# Point mutations in a minibinder against an OsmC family protein

The target was an OsmC family protein with this sequence: MKTLYETTMINVGARKGRVYSPDMSFNLDVAMPKELGGEDTKLTNPEQLFAAAYSTCFNGALEVVLQKTRTKFEKTTVSAIVSLKEDPEDKGLKIAVKLQVSIDGLEREKALKYANIAHKNCPYSKAIRGNVDVEIEVI

The starting minibinder had this sequence: GSSLYSAGEGGYTVDELAQAHLMFPIPAELLADPADSPESRRERRLVREWNRHADRVLELKRAGAGEAAVERALRALNDWIRAN

Computed backbone of the complex, before any changes:
């Protein structure tokens, strides 16, 4: 099993701290969102970081489906809506995801078909399969 | 320019498109539908052919085959993309 890419991120201070790469090329302050009792809504949080990663990866998977099927499109846009919800299995929290997909120039049914294929192939989709509810919607 | 590698939409080079196959090795079977429609058959053929070209590029890179061999495989993928 070959590792193709590896990266490290370091957090200090948890949700009241910062996350950074060892070389500091990535360096963001982290705070609790106001909805969870925080004071600064301009700073990022783990849910936003997960949504950023997932939307980016999913859109890449989607574009590759389009490229491999030689399907014409003008623009793909993926919005990853990440929610924190009560976990029915314990007193904690778990995430849920809605992926909203827009493919300019492609009809709705075909866009949904390709988004579902992207969902089967995206590494982030595979990482959470069977555990996190993911809803896919074409907009 | 007239770069051999300027084949994809969004300004991607052919090399970048071949490398995307590592991340997203979409099996052609994912394009199957219950009706086995002409559209599904065309999609599976296209994906299968793309995968073969991309596999060849990646295989040559992994084997350290040299710039000329990799360039020929990239040209073949580029020609295929332009034809389809």

All structures and binding outcomes described here came from computational prediction, and none was measured.

## 1. Val47Ile

Val47Ile enlarged a side chain in binder helix 2 that rested against target Lys68. The mutant ranked worse than the starting design, which remained the current lead. Ile47 reached target Thr69 as well as Lys68, but binder Leu31 lost its contact with Thr69, suggesting that the extra methyl group crowded a neighbour.

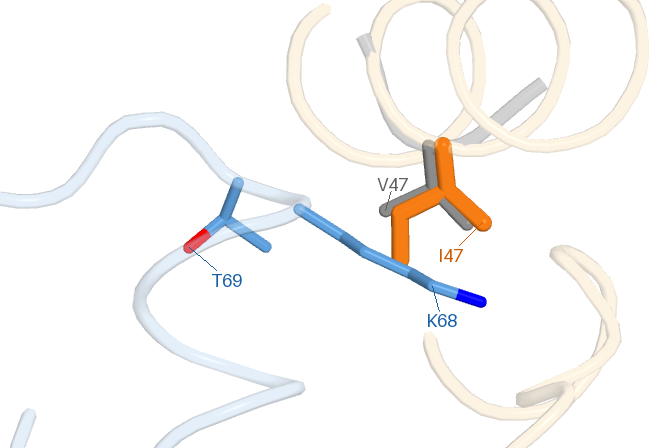
Val47Ile beside target Lys68 and Thr69, with the old side chain in gray, the new one in orange and target residues in blue. In every panel, a dashed line is a polar contact in that particular model; only those that persist from model to model count as bonds in the text.

## 2. Phe24Leu

Phe24Leu removed an aromatic ring from a binder loop. Phe24 lay against target Cys57, Gly60, Ala61, Val64 and Pro123, and formed a backbone hydrogen bond with Lys68. Predicted affinity decreased sharply. Leu24 lost both the Cys57 contact and the hydrogen bond, probably because it covered this patch of small, largely nonpolar residues less fully than a flat ring.

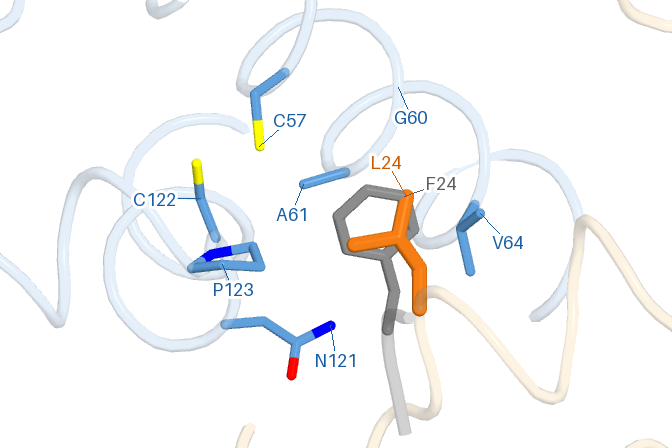
Phe24Leu among target Cys57, Gly60, Ala61, Val64 and Pro123.

## 3. Trp50Tyr

In binder helix 2, Trp50Tyr reduced the size of an aromatic residue touching target Gln67 and Lys68. The mutation was predicted to be harmless but was not adopted. Tyr50 kept only the Lys68 contact, while binder His21 gained packing against the same lysine, which may have offset the loss.

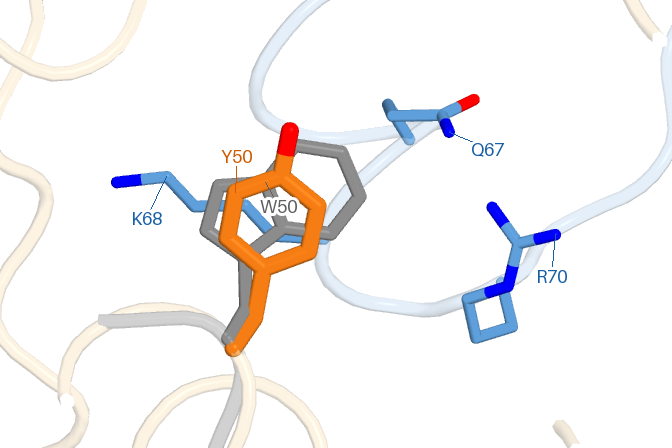
Trp50Tyr with target Gln67, Lys68 and Arg70.

## 4. Gly8Ala

Gly8Ala added a methyl group at a binder loop position with no persistent target contact. This mutant ranked better and became the current lead. Ala8 also stayed off the target, although binder Pro25 gained a backbone hydrogen bond to target Lys68. Alanine may have restricted a flexible loop, but no contact at position 8 explained the gain.

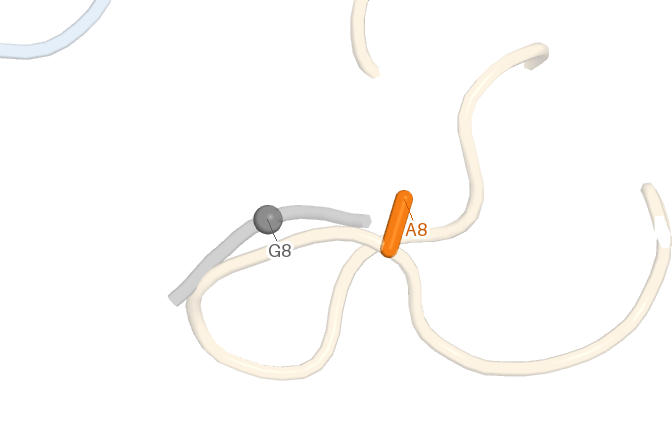
Gly8Ala, with no target residue near enough to be drawn.

## 5. Glu9Trp

Binder loop residue Glu9 formed a salt bridge with target Arg70, and Glu9Trp replaced it with a large neutral side chain. Predicted affinity decreased relative to the current lead. Trp9 settled against target Gln67 instead, and that packing apparently did not make up for the lost charge pair.

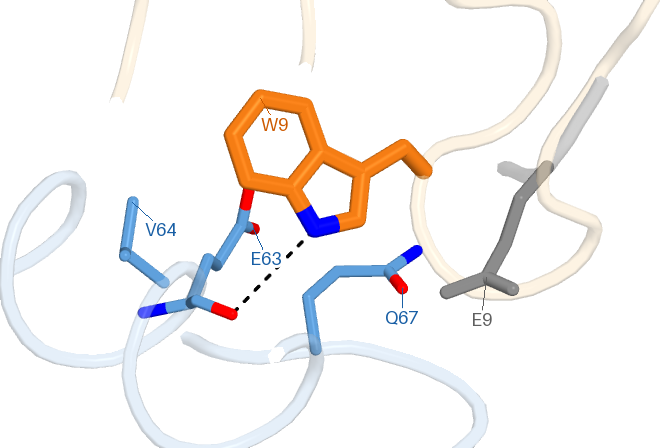
Glu9Trp near target Glu63, Val64 and Gln67, with the old binder superimposed on the new pose.

## 6. Glu39Asn

Glu39Asn shortened and neutralized a residue of binder helix 2 that formed salt bridges with target Lys110 and Lys113. The mutant ranked far worse. Asn39 only grazed Lys113, which suggested that these lysines needed a partner with negative charge and enough reach.

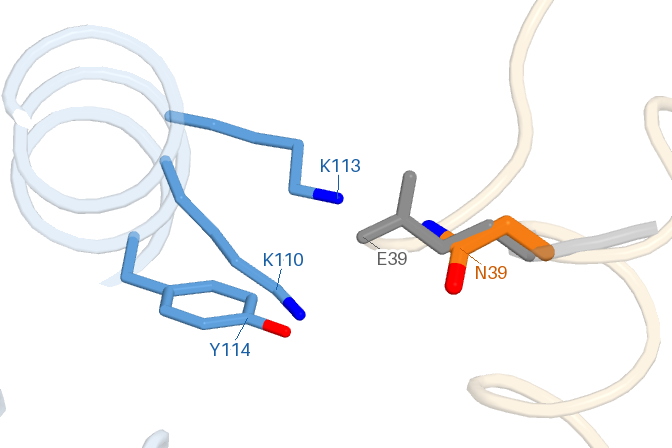
Glu39Asn with target Lys110, Lys113 and Tyr114.

## 7. Phe24Trp

Phe24Trp placed a larger ring system where binder Phe24 met target Cys57, Gly60, Ala61, Val64 and Pro123. It was predicted to be very harmful. Trp24 kept the backbone hydrogen bond to target Lys68 but lost Cys57, and binder Pro25 and Ile26 lost their backbone bonds to target Lys68 and Asn121, respectively. Together with the leucine result, this pointed to a site that selected for shape as well as hydrophobicity.

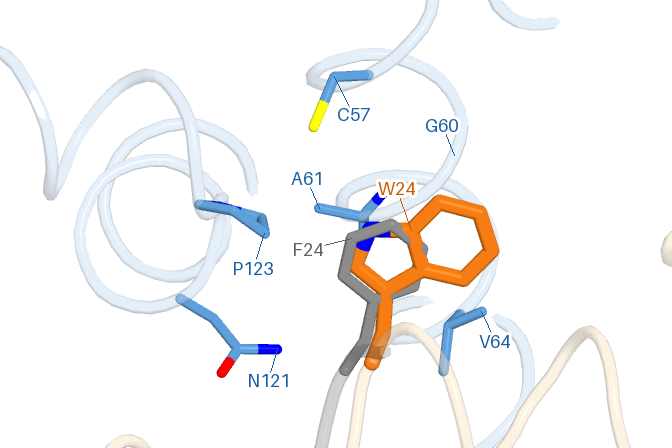
Phe24Trp among target Cys57, Gly60, Ala61, Val64, Asn121 and Pro123.

## 8. Pro27Asp

Pro27Asp introduced a charge in place of a binder loop proline that only brushed target Asn121. Predicted affinity was essentially unchanged, and the current lead stood. Asp27 made no lasting target contact, so the position appeared to contribute little to the interface.

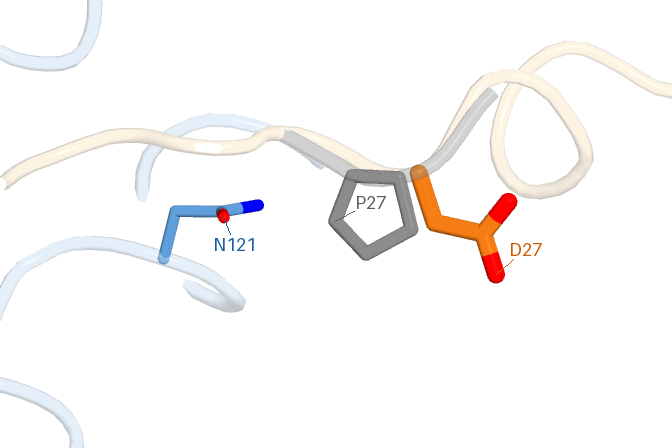
Pro27Asp near target Asn121.

## 9. Ala35Asp

Ala35Asp placed an acid at a binder loop position that did not engage the target. The mutant ranked about level with the current lead and was not kept. Asp35 likewise found no partner on the target, and its charge was probably accommodated by solvent.

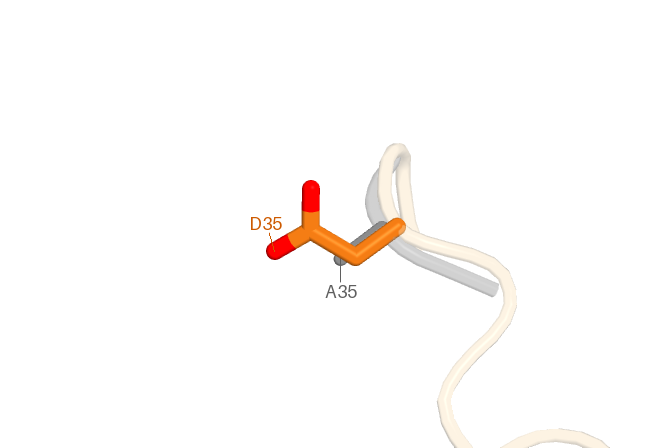
Ala35Asp, with no target residue within drawing distance.

## 10. Phe24Leu with Ala8 present

Phe24Leu, now made alongside Ala8, again removed the binder ring that covered the target patch around Cys57, Val64 and Pro123. A large decrease in predicted affinity followed. Leu24 retained only Val64, and the backbone hydrogen bonds to the target at binder positions 24 to 26 disappeared, as did the salt bridge from binder Glu9. The phenyl ring seemed to anchor the surrounding loop.

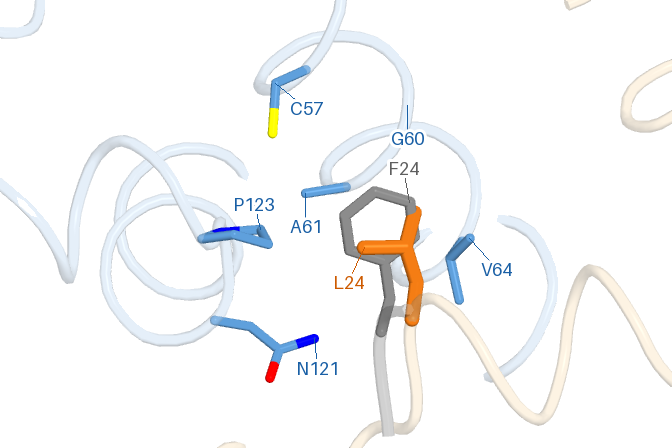
Phe24Leu with target Cys57, Gly60, Ala61, Val64, Asn121 and Pro123.

## 11. Leu46Gln

Leu46Gln put a polar amide into binder helix 2 where leucine lay against target Thr69 and Arg70. This mutant ranked far below the current lead. Gln46 touched the same residues, but binder Glu9, Ile26 and Trp50 lost interactions with target Arg70, Asn121 and Gln67, respectively. Leucine probably better suited the nonpolar parts of the threonine and arginine side chains.

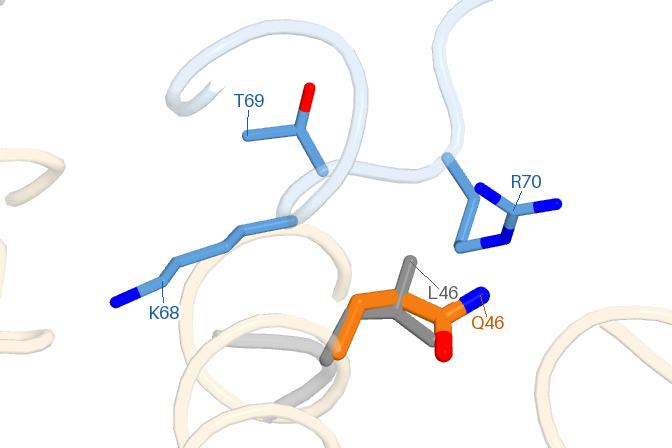
Leu46Gln beside target Lys68, Thr69 and Arg70.

## 12. Asn84Arg

At the binder's C terminus, Asn84Arg replaced a neutral residue in contact with target Arg70. Predicted affinity decreased steeply. Arg84 held no stable target contact, binder Glu9 lost its salt bridge to Arg70, and binder Leu31 left target Thr69. Repulsion between the arginines was a plausible cause.

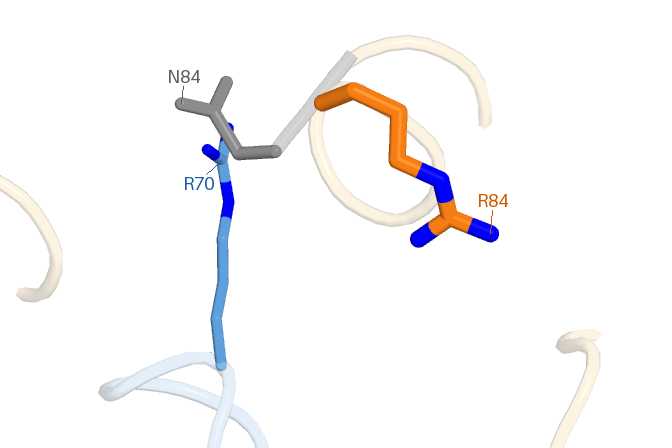
Asn84Arg with target Arg70.

## 13. Glu9Arg

Glu9Arg reversed the charge of the binder loop residue paired with target Arg70. The mutation was predicted to be strongly harmful. Arg9 did not engage the target, and new hydrogen bonds from binder Ser2 and Ser3 to target Gln67 and Glu63 did not compensate. Both Glu9 mutants lost the salt bridge, and charge repulsion may explain why arginine fared worse than tryptophan.

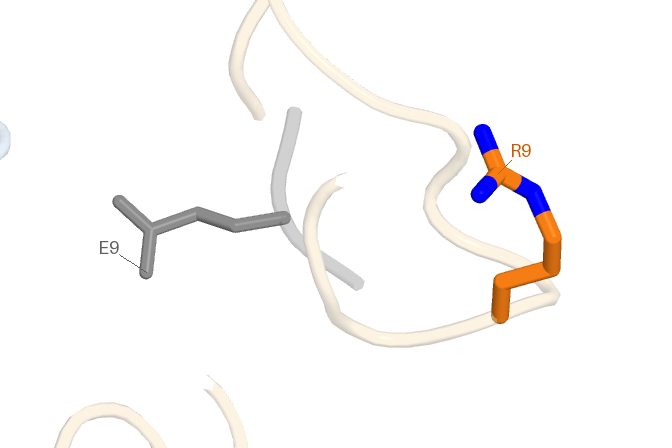
Glu9Arg, with the old binder superimposed on the new pose and no target residue close enough to show.

## 14. Trp50Phe

Trp50Phe substituted a phenyl ring for the indole in binder helix 2 that contacted target Gln67 and Lys68. The ranking barely moved, and Trp50 was retained. Phe50 touched only Lys68, while binder Leu17 and His21 gained packing on the target and binder Pro25 and Ile26 lost their backbone hydrogen bonds to it. Gains and losses may have balanced, and a smaller aromatic ring again appeared sufficient.

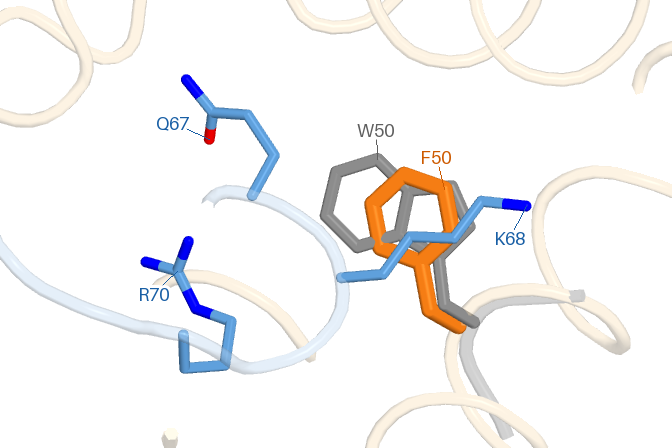
Trp50Phe beside target Gln67, Lys68 and Arg70.

## 15. Leu30Asp

Leu30Asp put a short acid in place of a binder loop leucine that leaned on target Ile117 and Lys120. Predicted affinity increased, and the mutant, carrying Ala8 and Asp30, became the current lead. Asp30 preserved those contacts and added a hydrogen bond to target Asn121. Elsewhere, binder Trp50 reached target Arg70, while binder Ile26 left target Lys68. The new bond, perhaps aided by negative charge near Lys120, was the likely benefit.

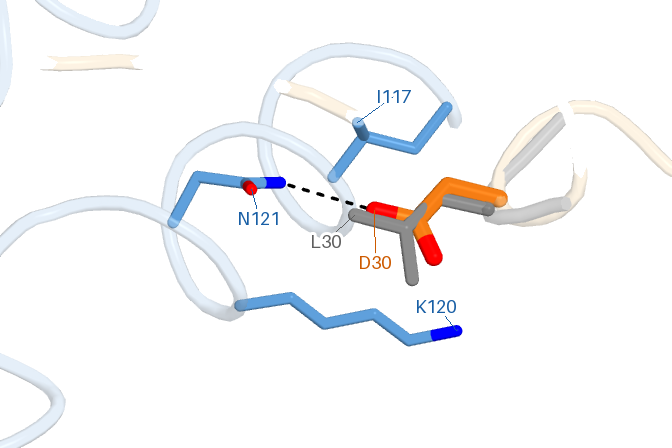
Leu30Asp with target Ile117, Lys120 and Asn121.

## 16. Arg42Gln

Arg42Gln removed a positive charge from binder helix 2, at a residue in marginal contact with target Thr69. It was predicted to be harmless but offered no gain and was not carried forward. Gln42 had no persistent target contact, consistent with a peripheral role.

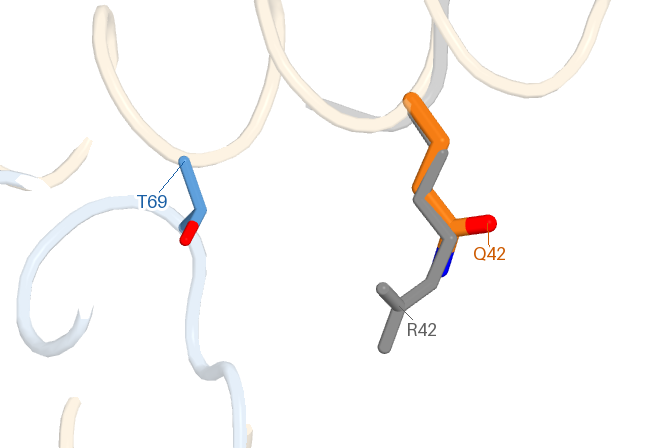
Arg42Gln near target Thr69.

## 17. Ile26Tyr

Ile26Tyr enlarged a binder loop residue that sat against target Val64, Val65 and Asn121 and made a backbone hydrogen bond to Asn121. The mutant ranked worse than the current lead. Tyr26 added contacts with target Lys68, Ile117 and Ala118 and a hydrogen bond to the backbone of target Ala61. However, binder Glu9, Asp30 and Leu31 lost their interactions with target Arg70, Ile117 and Thr69, respectively, so the bulky ring may have gained its contacts at the expense of others.

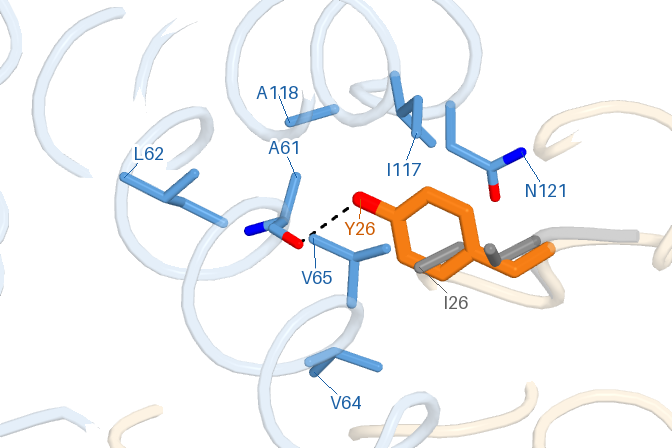
Ile26Tyr among target Ala61, Val64, Val65, Ile117, Ala118 and Asn121.

## 18. Val47Ile with Ala8 and Asp30 present

Val47Ile was repeated in the current lead, where binder Val47 touched both Lys68 and Thr69 of the target. Predicted affinity decreased, and valine stayed. Ile47 found no new partner, binder Trp50 lost target Arg70, and binder Leu31 again lost Thr69. That recurring loss supported crowding around Thr69 as the cause.

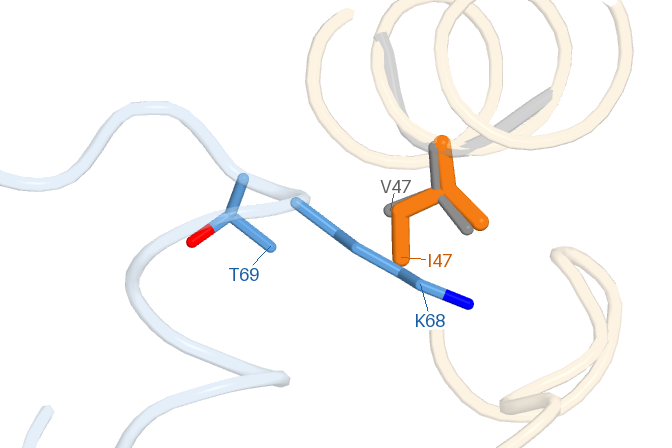
Val47Ile with target Lys68 and Thr69.

## The final design and the target's preferences

The best design combined Gly8Ala and Leu30Asp. It ranked far better than the starting design, and its interface was predicted with confidence.

Its sequence was: GSSLYSAAEGGYTVDELAQAHLMFPIPAEDLADPADSPESRRERRLVREWNRHADRVLELKRAGAGEAAVERALRALNDWIRAN

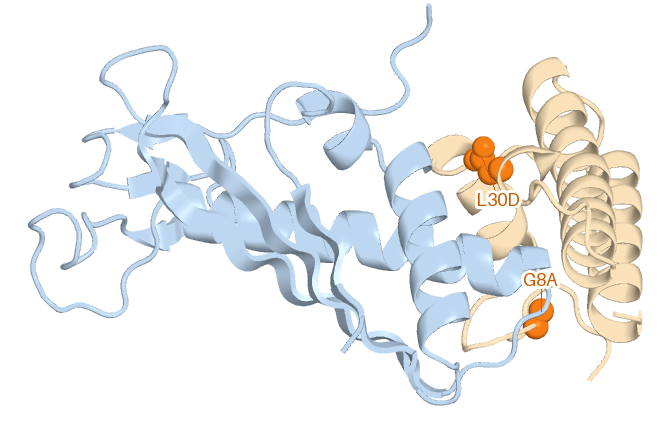
The final complex, with the target in pale blue, the binder in pale orange and the side chains introduced by Gly8Ala and Leu30Asp as orange spheres.

The predictions favored a closely fitted nonpolar core. Binder position 24 needed phenylalanine, rather than leucine or tryptophan, over target Cys57, Gly60, Ala61, Val64 and Pro123. Along the target stretch from Val64 to Arg70, binder Ile26, Leu46 and Val47 each outranked the alternative tried, whereas position 50 accepted tryptophan, tyrosine or phenylalanine.

Around that core, the predictions favored binder acids facing basic target residues: Glu9 at Arg70, Glu39 at Lys110 and Lys113, and Asp30 beside Lys120, where it also bonded to target Asn121. Alanine was preferred to glycine at binder position 8, for no clear structural reason, and positions 27, 35 and 42 tolerated the polar replacements tried. Other contacts went untested, including those of binder Glu43 with target Lys113 and Tyr114 and of binder His21 and Asn51 with target Lys68.

On this computed evidence, the binder changes to avoid were replacing Phe24, adding bulk at positions 26 or 47, making position 46 polar, removing the acids at positions 9 or 39, and placing positive charge near target Arg70.